# Refining a Minibinder Against a Micromonosporaceae Membrane Protein

The starting design is a helical minibinder of 90 residues that lays its second and third helices against a membrane protein from Micromonosporaceae.

Target sequence, possibly a single domain: MILLTFAIVQAGLFYFAQSIALGAATQGVSAGRGYQADAAAGQRRASNFLNSVGVGLDDPQVTVIRTATEIRVTVTGHAVSVLPGLTWTVTKTAHGPIERPTTP

Starting design: NDEEFEAEVEEDVEEFDEIEEELDEALAAAMASGGPGAEDIIMIIMAIKKLIKIYKKLAKAPISNSMKKPNLAILKAGIKLFKKELKKLN

Computed backbone of the complex, before any changes:
């Protein structure tokens, strides 16, 4: 029973890490999709989100790819583990179109 | 509603503060006893303390309540599950 309880809680922590990674990726898309924004704006926003939360995702890495038509933000890291010696890698990607200038 | 959610979180944090104090006493007792099963008790106590720490940090994080709600619920459920297991080992 105790091992099953640890496994259930670990699955919950994995979901938590996914939620945080996706939230950060979404924040990066929001900041980086602006017409005159750049990939660095997306990276700063995603990194600031991760630093503001401060828990749930260990060793986070943010990768931003911005093209003429879209931005993609990928956040990777490790879920918090209650099982010693095990590492749970999380990867989440958010996408968005580049914002158009406001013209008639 | 946000006020009800925030009030519920504050109640949970107060409850978790009390639990942490109880766990510190239980941890000391388990370490002093040193018998079979003590390692399992210590492991569960450390897991609960870890989850409470994460819960409190997320509760204070400057992000929307819609981002917090499902994750605080998961952490609270995990704390309850581990407490249930700890009670069985008692």
């Amino acid at each position: 029973m105790i091992l099953l309880t640890f496994a259930i809680v670990q699955a919950g922590l994995f979901y938590f890490a996914q939620s945080i990674a996706l939230g950060a990726a979404t924040q990066g898309v929001s900041a980086g999709r602006g017409y005159q924004a750049d990939a660095a704006a997306g990276q700063r926003r995603a990194s600031n989100f991760l630093n503001s939360v401060g828990v749930g995702l260990d060793d986070p890495q943010v990768t931003v790819i911005r093209t003429a038509t879209e931005i993609r933000v990928t956040v990777t890291g490790h879920a918090v583990s209650v099982l010693p010696g095990l590492t749970w890698t999380v990867t989440k990607t958010a996408h968005g179109p580049i914002e158009r200038p406001t013209t008639p | 509603n946000d006020e009800e959610f925030e009030a519920e979180v504050e109640e949970d944090v107060e409850e978790f503060d009390e639990i942490e104090e109880e766990l510190d006493e239980a941890l000391a007792a388990a370490m002093a006893s040193g018998g079979p099963g003590a390692e399992d008790i210590i492991m569960i106590i450390m897991a609960i303390k870890k989850l409470i720490k994460i819960y409190k940090k997320l509760a204070k994080a400057p992000i929307s309540n819609s981002m917090k709600k499902p994750n605080l619920a998961i952490l609270k459920a995990g704390i309850k599950l581990f407490k249930k297991e700890l009670k069985k080992l008692n």

Binder helix 2 runs along a hydrophobic surface, from target Ile2 and Phe6 past Leu13 and Phe16 to Val55 and Val80. The following loop meets target Phe49, Ser52 and Val53, and helix 3 returns past target Ser19 and Tyr15 to Thr5.

All structures and outcomes here come from computation rather than experiment. Each design is built on, and compared with, the best one so far, called the template. Mutations always refer to the binder.

## 1. Leu51Val and Lys57Ile

The Leu51Val, Lys57Ile variant is predicted to bind less tightly than the starting template. In helix 2, binder Leu51 rests against target Val9 and Leu13, whereas valine only grazes target Val9 and Val82. Ile57 keeps the lysine's contact with target Val55. Lost hydrophobic reach at position 51 is a likely cause, though neither mutation is tested alone.

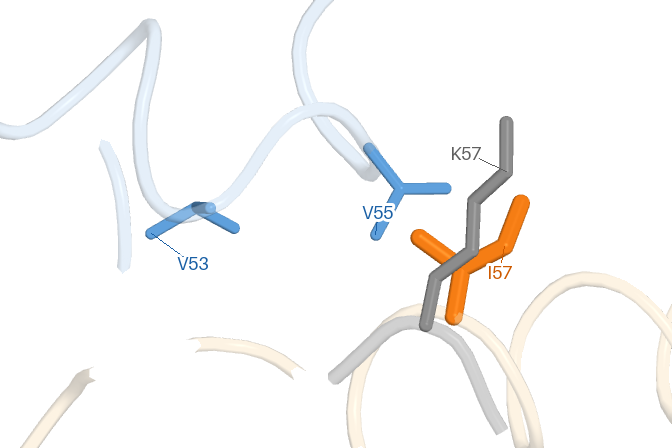
Lys57Ile, with the old side chain gray, the new one orange, and target Val53 and Val55 blue. Here and below, any dashes link polar atoms that lie close in one sampled model; the description keeps to bonds found in a majority of the models.

## 2. Ala61His

Ala61His, placed in the template, shifts predicted binding unfavorably. The loop alanine hardly reaches target Ser52 and Val53, while histidine presses against both and hydrogen-bonds to them. However, binder Pro62 loses target Ser52, and binder Ile63 loses target Val53. The ring seems to gain its contacts at its neighbors' expense.

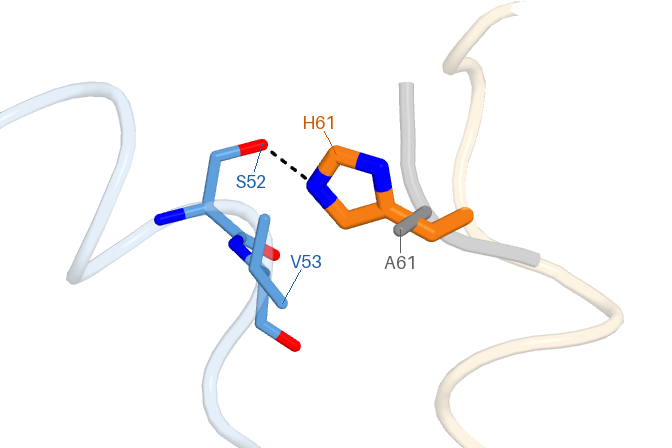
Ala61His beside target Ser52 and Val53.

## 3. Ile44Ser, Leu75Phe and Leu81Lys

For Ile44Ser, Leu75Phe and Leu81Lys together, modelling gives impaired binding. Serine in helix 2 surrenders most of the isoleucine's contact with target Ile2 and Phe6. In helix 3, Phe75 gains contact with target Leu13 and Phe16, and Lys81 with target Thr5, but binder Glu85 stops resting on that threonine. The loss cannot be assigned to one mutation.

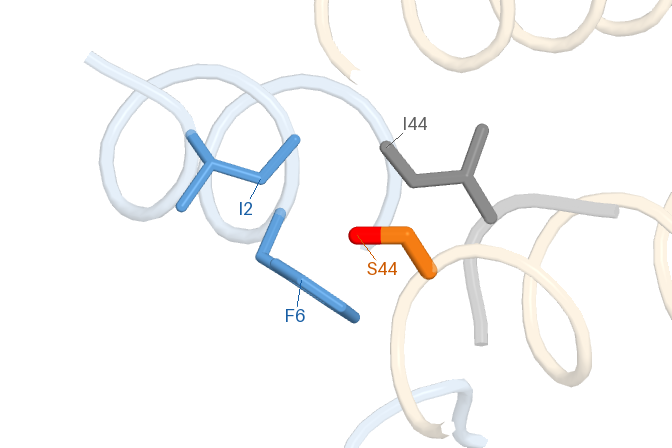
Ile44Ser beside target Ile2 and Phe6.

## 4. Leu75Arg and Gly78Val

The Leu75Arg, Gly78Val variant is expected to bind less tightly than the template. Binder Leu75 brushes target Leu13 and Phe16, but arginine finds no lasting partner. Val78 adds bulk against target Val9, and the binder shifts, losing helix 2 contacts with target Ile2 and Phe6. Either charge beside a hydrophobic patch or crowding between helices could be responsible.

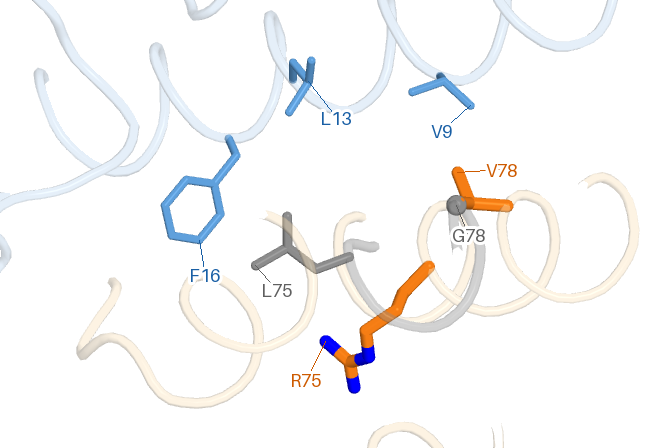
Gly78Val and Leu75Arg with target Val9, Leu13 and Phe16.

## 5. Pro62Thr

Pro62Thr leaves predicted binding about where it was. The loop proline leans on target Ser52, whereas threonine hydrogen-bonds to it, and binder Ala61 settles against target Val53. The exchange appears even, and the starting design remains the template.

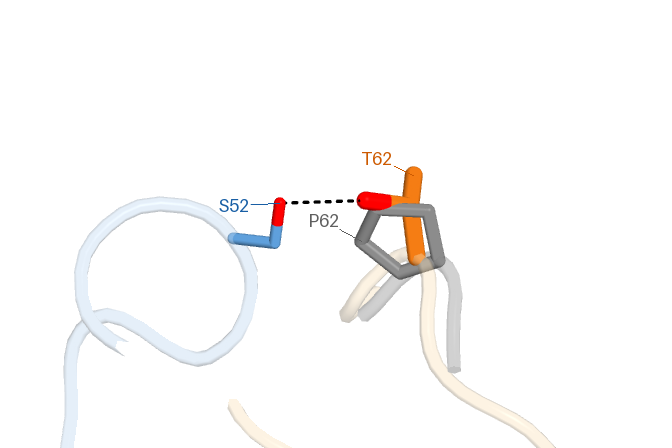
Pro62Thr beside target Ser52.

## 6. Ile54Gln

For Ile54Gln, the computed result is greatly improved binding. In helix 2, isoleucine contacts target Phe16, Val55 and Val80. Glutamine keeps both valines and adds a hydrogen bond to the backbone of target Gly56, while binder Met67 gains target Ile20. Glutamine probably suits this site because its methylene groups can lie against the valines while its neutral amide meets the loop's polar backbone. This design becomes the template.

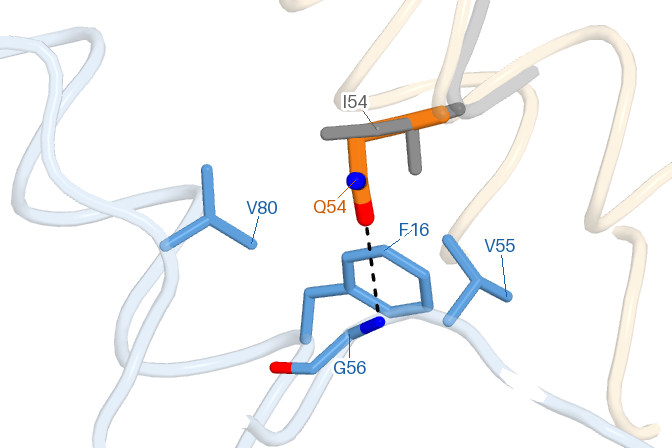
Ile54Gln among target Phe16, Val55, Gly56 and Val80.

## 7. Ile44Thr and Phe82Leu

The Ile44Thr, Phe82Leu variant is predicted to bind more tightly than the template. Thr44 loosens contact with target Phe6, and Leu82 in helix 3 keeps target Phe6 and Val9 but releases Thr5. Binder Glu85 gains a hydrogen bond to the backbone of target Ile2, and binder Asn71 recovers one to target Ser19. The smaller side chains may together let helix 3 seat better. Both are carried forward.

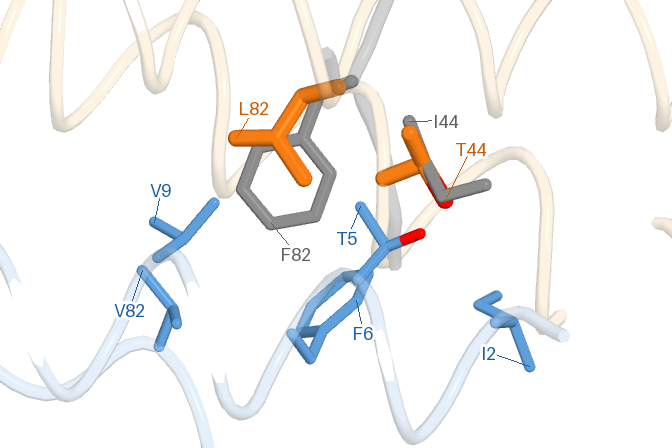
Phe82Leu and Ile44Thr with target Ile2, Thr5, Phe6, Val9 and Val82.

## 8. Thr44Lys and Gln54Phe

Thr44Lys and Gln54Phe, placed in the template, sharply weaken predicted binding. Lysine reaches further than threonine, engaging target Ile2, Thr5 and Phe6. Phenylalanine adds target Leu13 but cannot make glutamine's hydrogen bond to target Gly56. The binder moves, and its Asp40, Ala47 and Lys50 lose contacts. The larger side chains may disturb the overall fit despite touching more of the target locally.

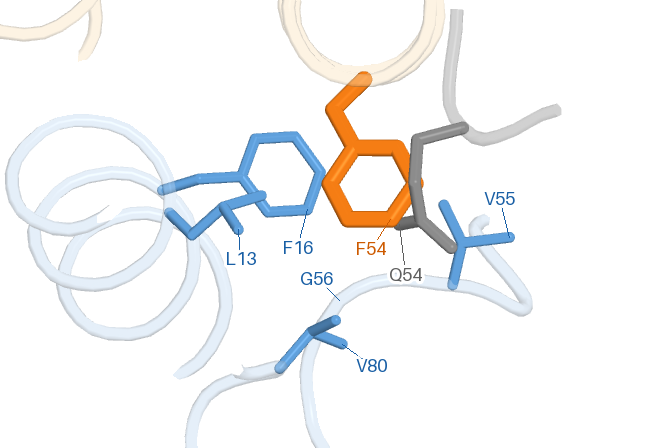
Gln54Phe among target Leu13, Phe16, Val55, Gly56 and Val80.

## 9. Ile19Val

For Ile19Val, modelling gives essentially unaltered binding. This position lies in helix 1, where neither side chain maintains contact with the target. The mutation is not kept.

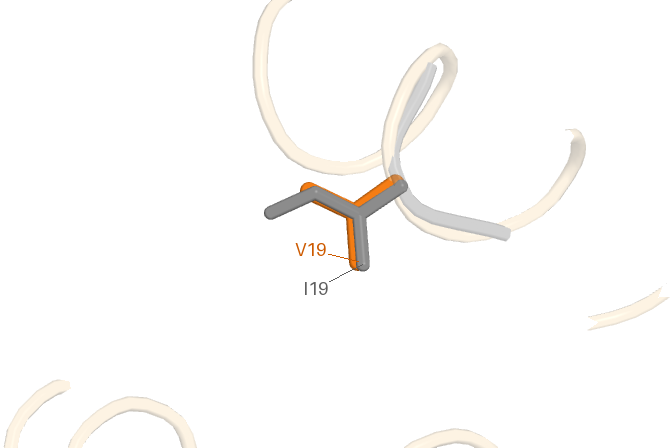
Ile19Val, with no target residue near enough to draw.

## 10. Lys50Glu, Asn71Glu and Leu75His

The Lys50Glu, Asn71Glu, Leu75His variant is predicted to bind far less tightly. In the template, Lys50 lies against target Val80 and hydrogen-bonds to the backbone of target Ser81. Binder Asn71 and Leu75 meet target Phe16, with Asn71 also bonding to target Ser19. The variant cannot be placed reliably, so its contacts are unknown. Added negative charge and polarity may suit this hydrophobic surface poorly.

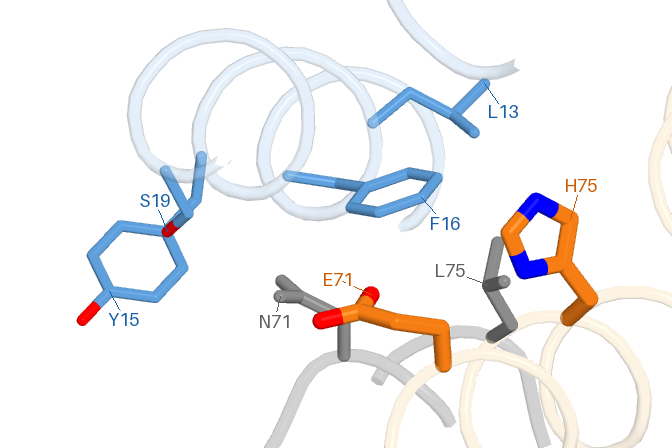
Asn71Glu and Leu75His with target Leu13, Tyr15, Phe16 and Ser19.

## 11. Gly37Asn, Lys50Ser and Met67Phe

Gly37Asn, Lys50Ser and Met67Phe together shift predicted binding favorably. In helix 3, Met67 contacts target Phe49, while phenylalanine covers target Ser19 and Ile20 as well. Loop position 37 stays off the interface. Ser50 only skims target Val80 and gives up the bond to target Ser81, and binder Gln54 loses its bond to target Gly56. Broader aromatic packing plausibly outweighs these losses, although no design isolates it. All three mutations enter the template.

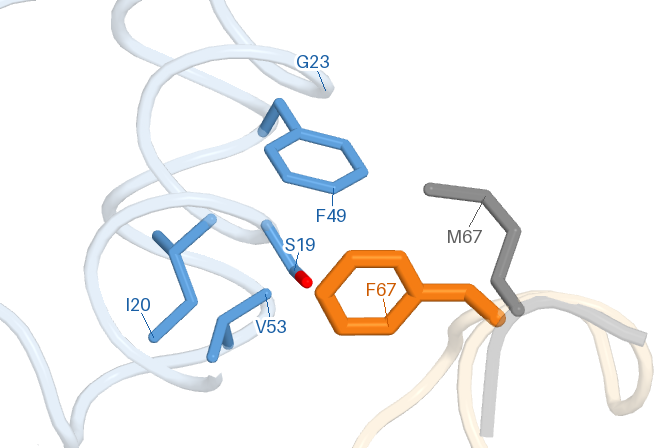
Met67Phe among target Ser19, Ile20, Gly23, Phe49 and Val53.

## 12. Leu75Phe

For Leu75Phe, the computed result is severely impaired binding. Leucine rests on target Phe16, and phenylalanine adds target Leu13, while binder Ile63 loses target Ser52. These contacts do not explain so large a drop. The rigid ring may fit poorly between the helices, which would agree with design 3.

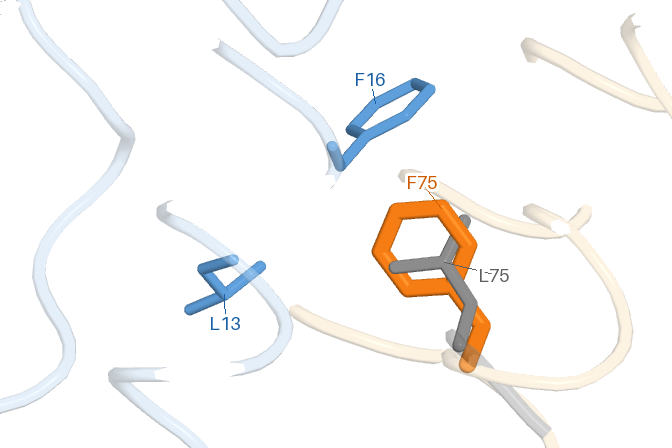
Leu75Phe beside target Leu13 and Phe16.

## 13. Asp40Phe and Gln54Asp

The Asp40Phe, Gln54Asp variant is expected to bind much less tightly than the template. Position 40, early in helix 2, contacts target Ile2 with either side chain. Asp54 keeps target Val55 but loses target Val80. A short, charged group among hydrophobic residues is a plausible cause, because a carboxylate is costly to remove from water, but Phe40 may contribute.

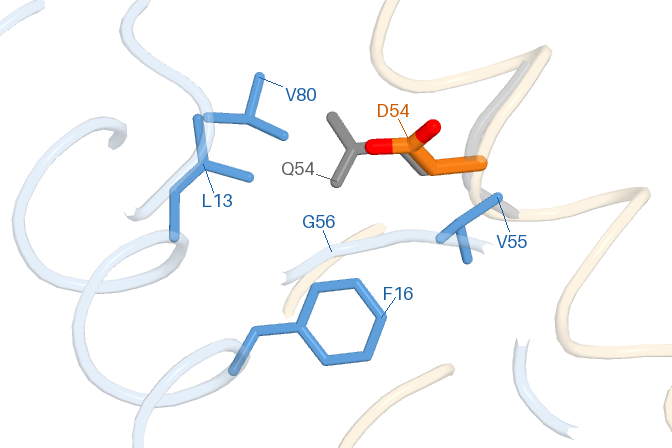
Gln54Asp among target Leu13, Phe16, Val55, Gly56 and Val80.

## 14. Glu8Ala

Glu8Ala, placed in the template, leaves predicted binding roughly unchanged. Neither residue at this helix 1 position engages the target. Binder Ile63 loses contact with target Ser52 at no evident cost, and the template keeps its glutamate.

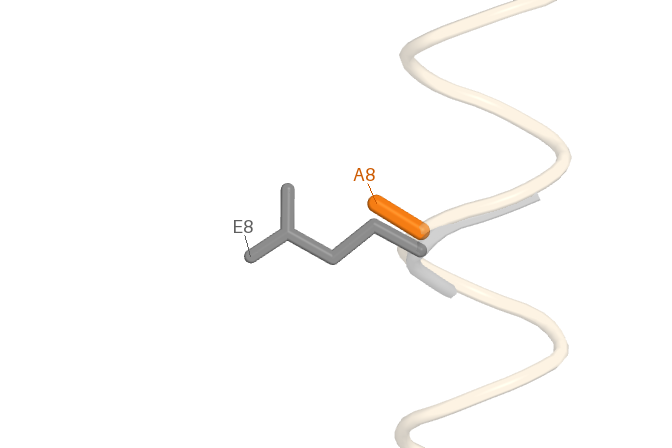
Glu8Ala, with no target residue close enough to show.

## 15. Thr44Ile, Ser50Lys and Gln54Met

For Thr44Ile, Ser50Lys and Gln54Met, modelling gives impaired binding. The first two restore starting residues and their contacts with target Ile2, Val80 and Ser81. Met54 adds target Leu13 and Phe16 to the valines that glutamine touches. Elsewhere, binder Met43 loses target Pro84, and binder Ile63 loses target Phe49. The result fits a preference for glutamine at position 54, though the reversions may also matter.

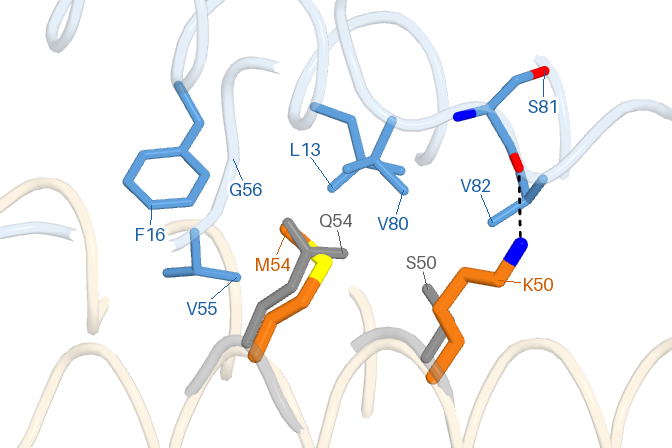
Gln54Met and Ser50Lys with target Leu13, Phe16, Val55, Gly56, Val80, Ser81 and Val82.

## 16. Ile74Val

The Ile74Val variant is predicted to bind about as tightly as the template. Both side chains reach from helix 3 to target Gly12 and Tyr15, so isoleucine's extra carbon seems dispensable. The template is unchanged.

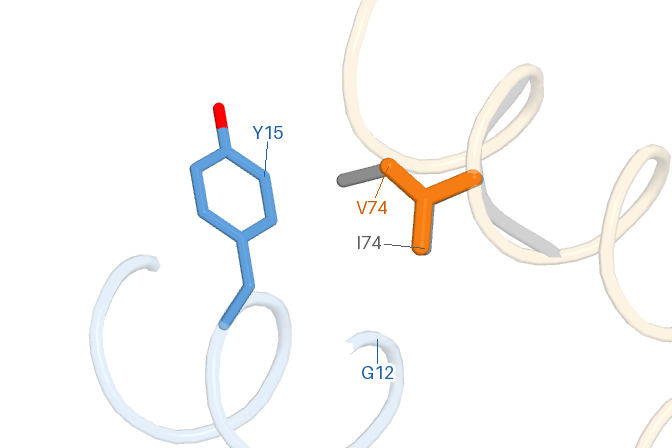
Ile74Val beside target Gly12 and Tyr15.

## 17. Met43Leu and Lys57Arg

Met43Leu and Lys57Arg leave computed binding about where it was. Leucine preserves methionine's contacts with target Phe6 and Pro84. Arginine keeps target Val55, adds target Gly54 and hydrogen-bonds to the backbone of target Asn51 and Ser52. Those bonds may merely replace bonds to water. Neither mutation is retained.

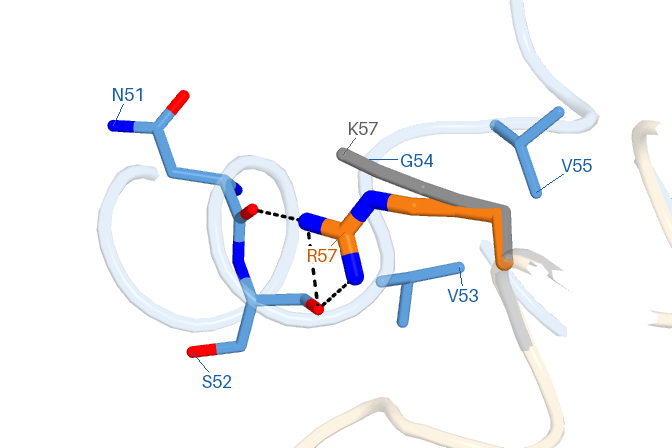
Lys57Arg beside target Asn51, Ser52, Val53, Gly54 and Val55.

## The final design and what the target favors

Design 11 is the best overall and is predicted to bind far better than the start, with a confidently modelled interface. It carries Gly37Asn, Ile44Thr, Lys50Ser, Ile54Gln, Met67Phe and Phe82Leu.

Final sequence: NDEEFEAEVEEDVEEFDEIEEELDEALAAAMASGGPNAEDIIMTIMAIKSLIKQYKKLAKAPISNSFKKPNLAILKAGIKLLKKELKKLN

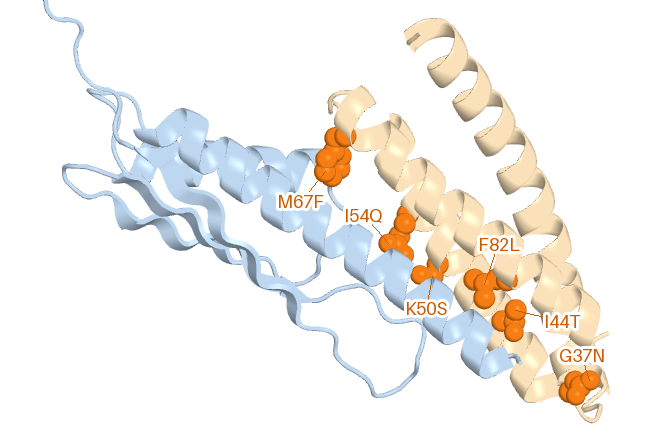
The final complex, with the target pale blue, the binder pale orange and side chains that differ from the start as orange spheres.

The predictions favor a largely hydrophobic face of moderately sized side chains. Binder Met43, Ala47, Leu51 and Leu82 cover target Phe6, Val9 and Leu13, while binder Leu58 and Leu75 meet target Phe16. Binder Ile63 and the aromatic Phe67 cover the region around target Phe49, and position 74 accepts isoleucine or valine.

Polar groups are favored at selected sites. The clearest gain comes from neutral glutamine at binder position 54, beside target Val55 and Val80, although its backbone hydrogen bond does not persist. Binder Glu85 hydrogen-bonds to target Ile2 and Thr5. Binder Thr44, Ser50, Phe67 and Leu82 are supported only in combinations.

The predictions argue most directly against phenylalanine at binder position 75 and histidine at 61. Combined mutations also cast doubt on shortening Leu51, placing polar residues at 75, introducing glutamates at 50 and 71, and replacing Gln54 with phenylalanine, methionine or aspartate. Extra local contacts alone are a poor guide to predicted binding, so each side chain is best judged by the fit of the whole interface.